Nanobody variants against a bacterial cupin

The target is a bacterial cupin type-2 domain-containing protein, with this sequence: MILKRAYDVTPQKISTDKVRGVRKRVLIGLKDAPNFVMRLFTVEPGGLIDRHSHPWEHEIFVLKGKLTVLKEQGEETVEEGFYIFVEPNEIHGFRNDTDSEVEFLCLIPKEGGE

The binder is a nanobody, and it starts out as: QVQLVESGGGLVQPGGSLRLSCAASGFTVSSSMMTWVRQAPGKGPEWIAVIALDKAFDLTDSTKGRFTISRDNAKNTLYLQMTSLKPEDTALYYCAKLESAFMAILYRGPGTQVTVSS

Modelled complex:
Amino acid sequence: MILKRAYDVTPQKISTDKVRGVRKRVLIGLKDAPNFVMRLFTVEPGGLIDRHSHPWEHEIFVLKGKLTVLKEQGEETVEEGFYIFVEPNEIHGFRNDTDSEVEFLCLIPKEGGE
Amino acid sequence: QVQLVESGGGLVQPGGSLRLSCAASGFTVSSSMMTWVRQAPGKGPEWIAVIALDKAFDLTDSTKGRFTISRDNAKNTLYLQMTSLKPEDTALYYCAKLESAFMAILYRGPGTQVTVSS
Repeated sequence: MILKRAYDVTPQKISTDKVRGVRKRVLIGLKDAPNFVMRLFTVEPGGLIDRHSHPWEHEIFVLKGKLTVLKEQGEETVEEGFYIFVEPNEIHGFRNDTDSEVEFLCLIPKEGGE
Repeated sequence: QVQLVESGGGLVQPGGSLRLSCAASGFTVSSSMMTWVRQAPGKGPEWIAVIALDKAFDLTDSTKGRFTISRDNAKNTLYLQMTSLKPEDTALYYCAKLESAFMAILYRGPGTQVTVSS
């Protein structure tokens, strides 16, 4: 059994051509869980996860702030308390268009890594 | 500075086997999320398998049980072992390094052609 505070996990800053202004905390990773991984993301003001796709789903719950969801065509803003299901192979991305940090919980199957 | 170079493709008869290699430089394969993707003319990309940390997963039913992703950390090289090849496996095969958080393709190689023909 694991009983820990999320914020005690040291975040990893993600800065690549596709992802900027994002910090990741792996709360339950591949070493501990046989089926799926739990991650906490913090998206800084102006942070971006560019549009992409992959053959597995995301299950997302918005914990704090307003998150812009990038779709194949168009975008939609959601806020704290919303959940998001991204289907396998669905084009998706995320952006923080606000002046405050956005946080969301994200679950992926084990084939999505950590 | 990051490079991925595939090799081992070619013409093979149905039922044959090939091993594709993906030599990596500018980053460490053992600490990276890596995939093999194939693309036939006029078709969308098909993700075959992914290797993440020390675990490998099949991503499509069309190659499951016939194709195996692996790596050699000492050589910084990713492999795709292909067996029981079929004409429908004819495609350009490329390896890719994935972004660690959302698994977007960061870098890919130019690919190696596999042609399965009797």

Let's look at the site, numbering each chain sequentially rather than by an antibody scheme. The nanobody's CDR3 loop lies against target strands carrying I14, R39, F41, I49 and F104, and against loop residues such as T16, K18, V19 and H52. Its CDR2 and framework W47 cover the target's H54 to W56 loop, L30, and the helical K110 and E111.

The structures are computed rather than measured, and so is every verdict on whether an edit helps binding, hurts it or leaves it alone. We compare each design with the best one so far, which we call the baseline.

We begin with L59R in CDR2, where the leucine rests against the target's P55, W56 and E111. This design is predicted to bind much worse, and the baseline stays. The complex cannot be modelled reliably, so we have no new contacts to read. Plausibly, a long, charged arginine is a poor substitute for leucine beside proline and tryptophan rings.

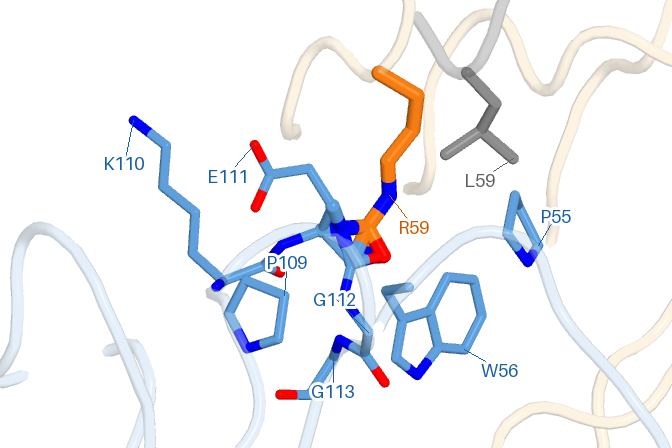
L59R near target P55, W56 and E111, with the old side chain in gray, the new one in orange and target residues in blue. The close-ups each come from a single predicted structure, whose polar contacts are dashed; the text follows the consensus of the predictions, so the two can differ.

Next is F102Y in CDR3. The phenylalanine sits among the target's F41, I49, H52 and F104, and its backbone hydrogen-bonds to that histidine. The edit is predicted to weaken binding. Tyrosine only grazes target T16 and K24, and the neighbouring binder A101 loses its hold on target R39 and F41. The likely reason is that this largely nonpolar pocket does not accommodate the hydroxyl, so the loop shifts.

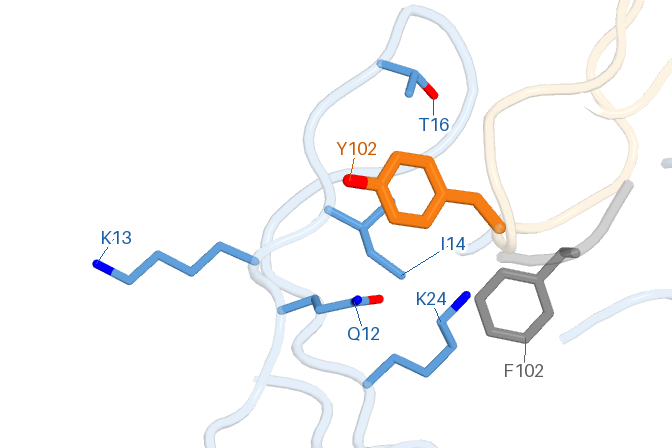
F102Y, with the old binder laid onto the new pose, near target I14, T16 and K24.

F102W replaces the same phenylalanine, in the same pocket. Here we get a much better predicted binder, and it becomes the baseline. Tryptophan keeps the old contacts and the backbone hydrogen bond while reaching target V19, H58 and F94, and binder A101 picks up target K24. The double ring probably fills space that phenylalanine leaves empty.

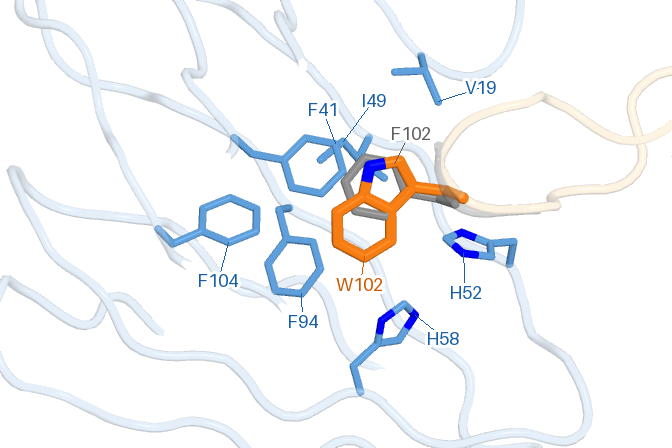
F102W among target V19, F41, I49, H52, H58, F94 and F104.

Further along CDR3 comes Y107H, at a tyrosine that only brushes the target's D17. The edit is predicted to be harmless, with no gain, and is not carried forward. Histidine makes no lasting contact, as suits a peripheral position. Binder K55 also loses its hydrogen bond to the backbone of target L30, apparently at little cost.

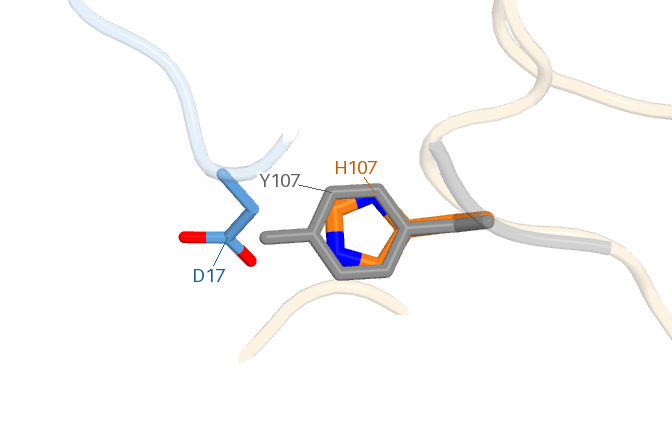
Y107H beside target D17.

Now consider M103N. This CDR3 methionine lies against the target's W56 and G112. The design is predicted to bind worse. Asparagine still touches target W56 and adds a hydrogen bond to the G112 backbone, and binder M33 and V50 gain contacts, but binder K55, E99 and A101 each lose one. A new hydrogen bond may not repay the loss of a flexible, nonpolar side chain against an aromatic ring.

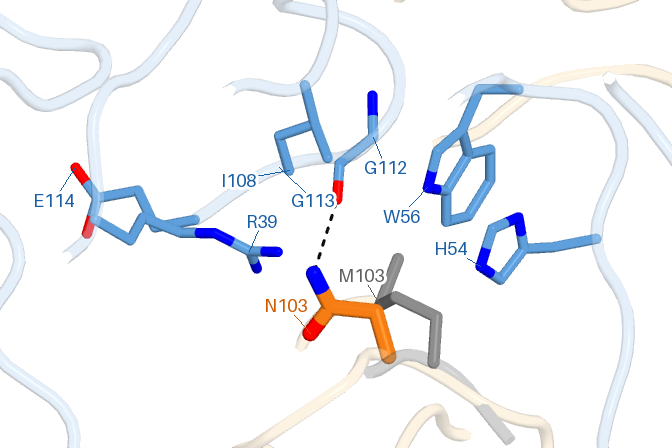
M103N with target R39, H54, W56 and G112.

Back in CDR2, F57N replaces a phenylalanine that leans on the target's K110 and E111. This is predicted to weaken binding greatly. Asparagine keeps only target E111, and binder K55, A101 and W102 lose contacts too. Lysine and glutamate carry their charges on hydrocarbon stems, and a broad ring probably covers those stems better than a small amide can.

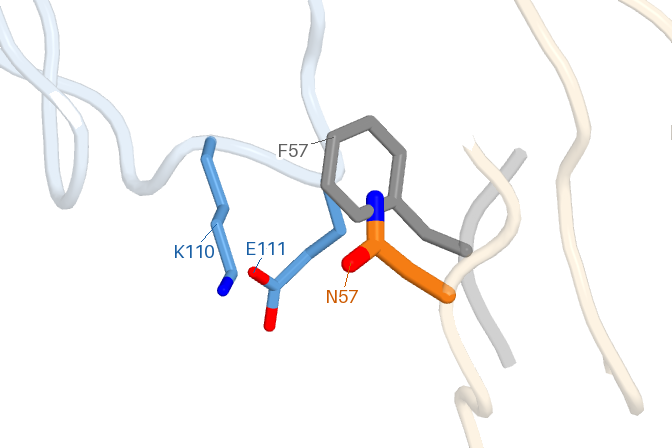
F57N against target K110 and E111.

L53I changes the branching of a CDR2 leucine that touches the target's E114. Predicted binding is about the same, so the baseline keeps leucine. Isoleucine has no persistent contact, and the hydrogen bond from binder K55 to target L30 disappears again. Neither interaction seems essential here.

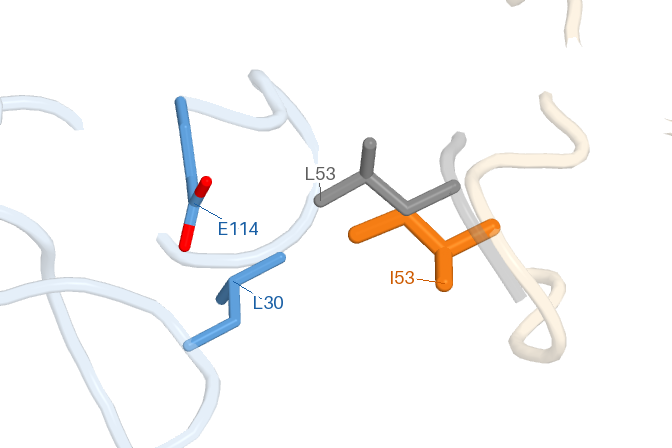
L53I near target L30 and E114.

S100P+A104I puts two edits into CDR3. The serine skims the target's K24 and E114, while the alanine meets its K18 and H52. Together the edits are predicted to be helpful, and both join the baseline. The new residues have the same partners as the old, so the contacts alone don't explain the gain. Proline may stiffen the loop and isoleucine may cover more surface, but we cannot credit either separately.

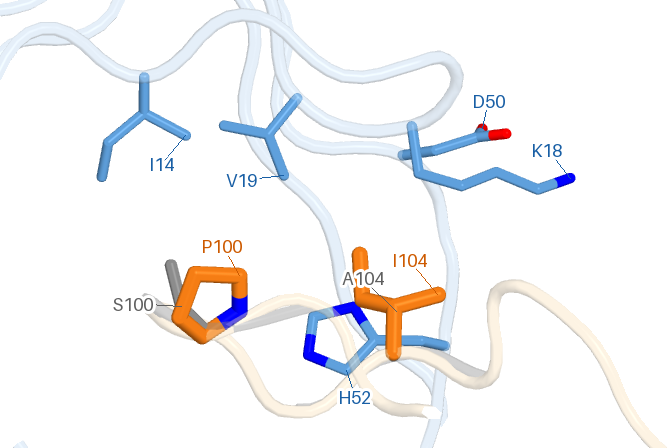
S100P+A104I with target I14, K18, V19, D50 and H52.

With L53G we remove the side chain of a leucine that, in this baseline, touches target L30 and E114. The result is a poorer predicted binder. Glycine makes no stable contact, but neither does isoleucine, which is tolerated. So the cost may come from a more flexible CDR2, or from losing bulk that supports the loop.

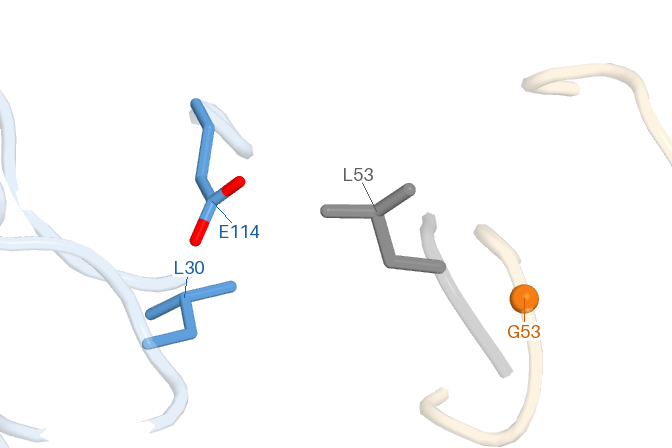
L53G near target L30 and E114.

In E99L+M103H, the glutamate starts out against the target's T16 and V19, and the methionine against its W56 and G112. The pair is predicted to be very harmful. Leucine trades target T16 for I14, while histidine keeps the methionine's partners and adds target H54 and a hydrogen bond to the G112 backbone. Binder M33 gains contacts, and binder L106 loses target K18. Extra contacts evidently need not help. Losing the negative charge, adding a polar ring, or both could be responsible.

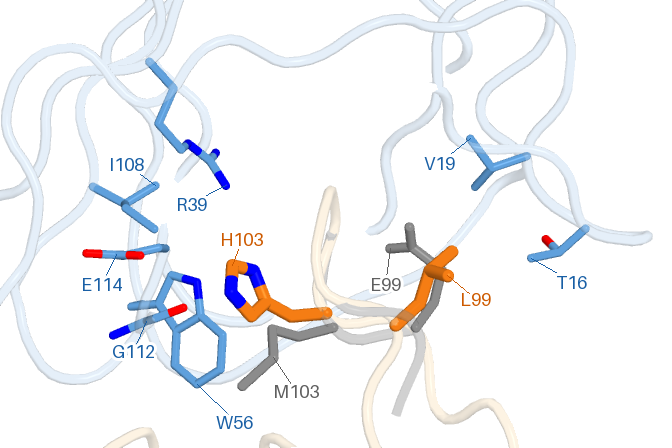
E99L+M103H with target T16, V19, W56 and G112.

A101D puts a charge on a CDR3 position where alanine touches the target's I14, K24 and F41 and hydrogen-bonds through its backbone to R39. This design is predicted to bind worse. Aspartate keeps that bond and forms a salt bridge with target K24, but loses F41, and binder L53 loses target E114. Stripping water from a carboxylate in this partly nonpolar spot probably costs more than the salt bridge returns.

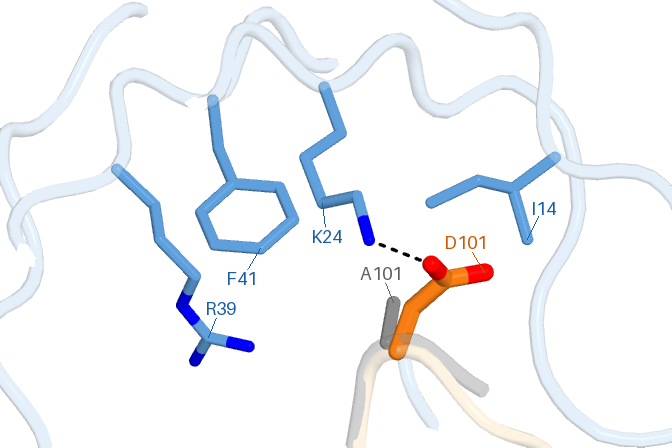
A101D among target I14, K24, R39 and F41.

Over in CDR1, M33A shortens a methionine that has only a glancing contact with the target's E114. The edit is predicted to strengthen binding, and we carry it into the baseline. Alanine has no consistent target contact, and binder A101 loses target I14, so the contacts offer no explanation. Perhaps the smaller side chain lets the neighbouring loops settle more comfortably.

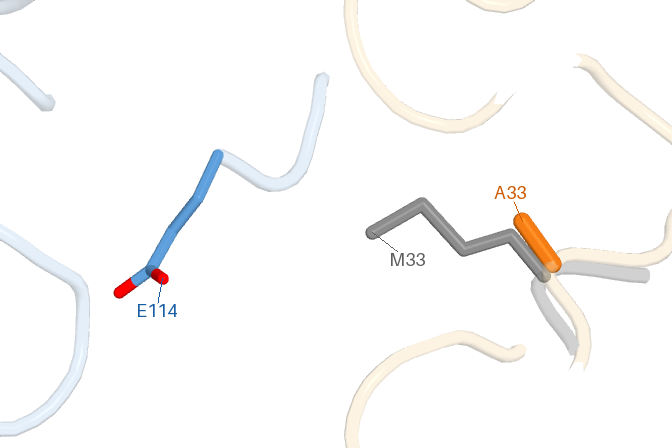
M33A near target E114.

L53I+K55I alters two CDR2 residues, the leucine touching target E114 and the lysine touching target L30. It is a poorer predicted binder, although each isoleucine keeps its predecessor's partner. Because L53I alone is neutral on an earlier baseline, suspicion falls on K55I or on the combination, but the contacts don't tell us why.

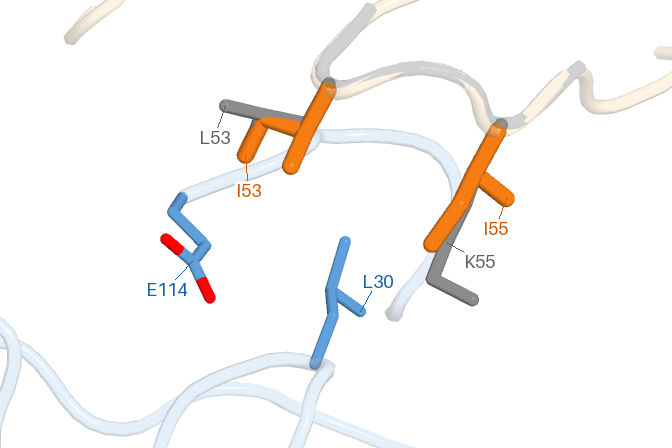
L53I+K55I beside target L30 and E114.

W102T takes us back to the pocket, where tryptophan meets the target's V19, F41, I49, H52, H58, F94 and F104. The edit is predicted to be harmful. Threonine retains the backbone hydrogen bond but otherwise reaches only target V19 and I49. Nearby, binder E99 and A101 gain target I14, while binder M103 and L106 lose contacts. Such a small side chain presumably leaves much of the pocket unfilled.

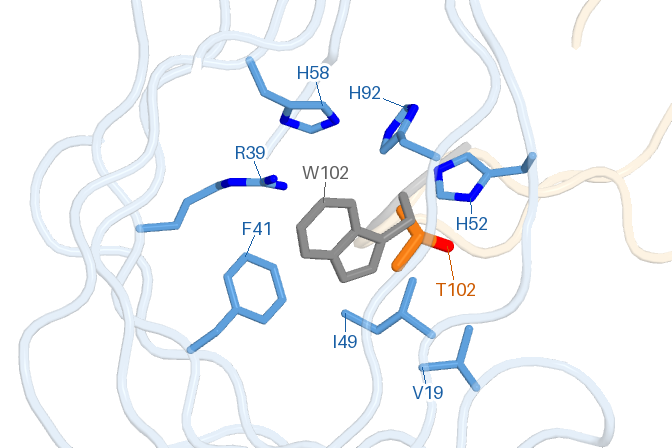
W102T among target V19, F41, I49, H52 and H58.

Now take L59E+I105D. The leucine rests on the target's P55, W56 and E111, and the CDR3 isoleucine just reaches its K18. This design is predicted to bind far worse. Neither acid holds a target contact, and binder L53 and M103 lose target E114 and G112 respectively. We cannot separate the edits, but together with L59R this suggests that the patch under position 59 disfavours either charge.

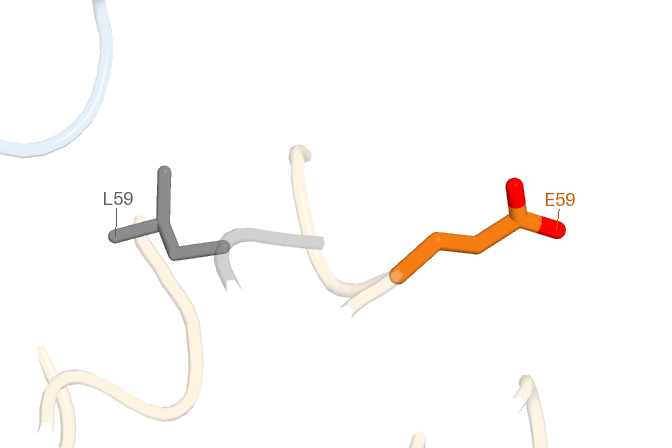
L59E, with the old binder laid onto the new pose and no target residue close enough to draw.

A101D+W102F changes the alanine that meets target K24, R39 and F41, along with the tryptophan in the pocket. The combination is predicted to weaken binding. Both backbone hydrogen bonds survive, and aspartate again bridges to target K24 while giving up F41. Phenylalanine touches target V19, V22, F41 and I49 but misses H58, F94 and F104. Given the earlier single edits, both changes probably contribute.

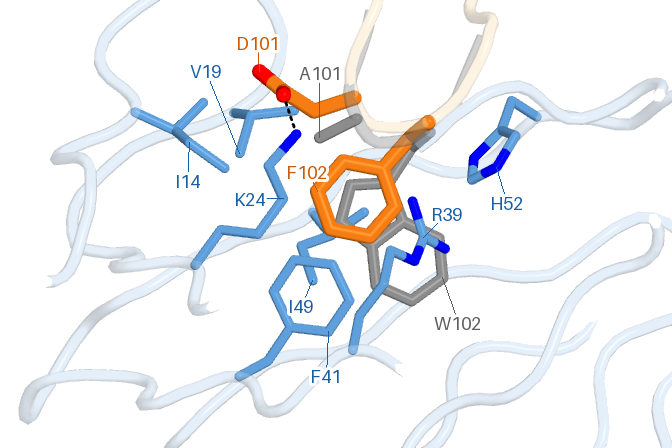
A101D+W102F with target V19, K24, R39, F41, I49 and H52.

In E99A+L106W, the glutamate lies against target T16 and V19, and the CDR3 leucine against target K18. We get a much poorer predicted binder. Alanine falls out of contact, while tryptophan touches target T16 and hydrogen-bonds to D17, and binder L53 regains target L30. Losing the glutamate may outweigh those gains, though the bulky tryptophan could carry its own cost.

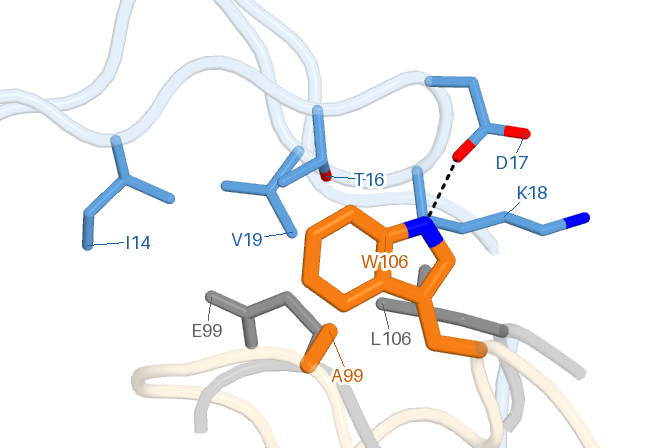
E99A+L106W with target I14, T16, D17, K18 and V19.

E99I changes only that glutamate, beside target T16 and V19. It is predicted to weaken binding sharply. Isoleucine keeps both partners and adds target K18, which binder L106 loses. Every design that removes the glutamate fares badly, which suggests that its carboxylate matters, perhaps through attraction to nearby target lysines, although no salt bridge is seen.

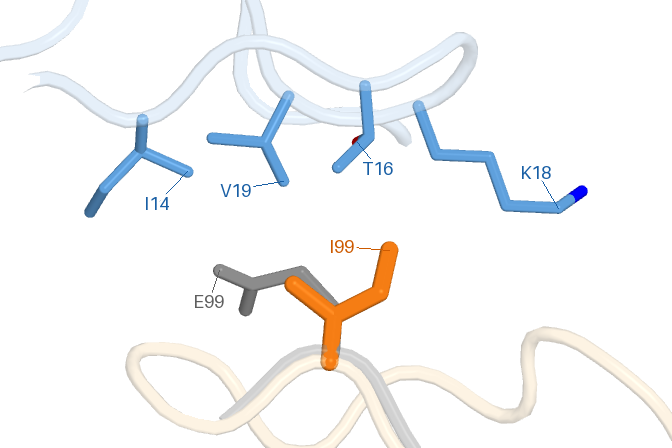
E99I with target I14, T16, K18 and V19.

The best design of the series is therefore M33A+S100P+F102W+A104I. It is predicted to bind much better than the start, and its interface is modelled with confidence. Here is its sequence: QVQLVESGGGLVQPGGSLRLSCAASGFTVSSSAMTWVRQAPGKGPEWIAVIALDKAFDLTDSTKGRFTISRDNAKNTLYLQMTSLKPEDTALYYCAKLEPAWMIILYRGPGTQVTVSS

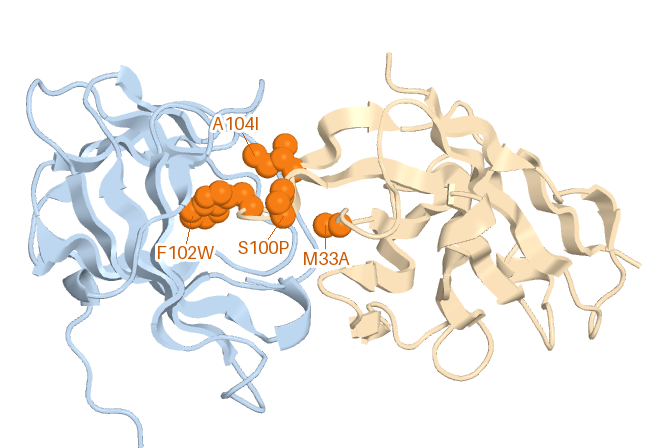
The whole final complex, with the target in pale blue, the binder in pale orange and the side chains that differ from the start as orange spheres.

So what does this target want from a binder? Above all, the predictions favour tryptophan at binder position 102, filling the pocket around target F41, I49, H58 and F94. Phenylalanine, tyrosine and threonine all do less well. Around it they favour glutamate at 99, a small uncharged alanine at 101 with its backbone bonded to target R39, methionine at 103 against target W56, and proline at 100 paired with isoleucine at 104.

In CDR2, they favour an aromatic ring at 57 over target K110 and E111, and a nonpolar leucine at 59 against target P55 and W56. Binder position 33 does better with alanine than methionine, while 53 and 107 tolerate conservative edits. The predictions argue against charge at 59 or 101, asparagine at 57 or 103, glycine at 53, isoleucines at both 53 and 55, and nonpolar replacements at 99. In these models, a new hydrogen bond or salt bridge does not make up for giving up a well-fitted nonpolar side chain.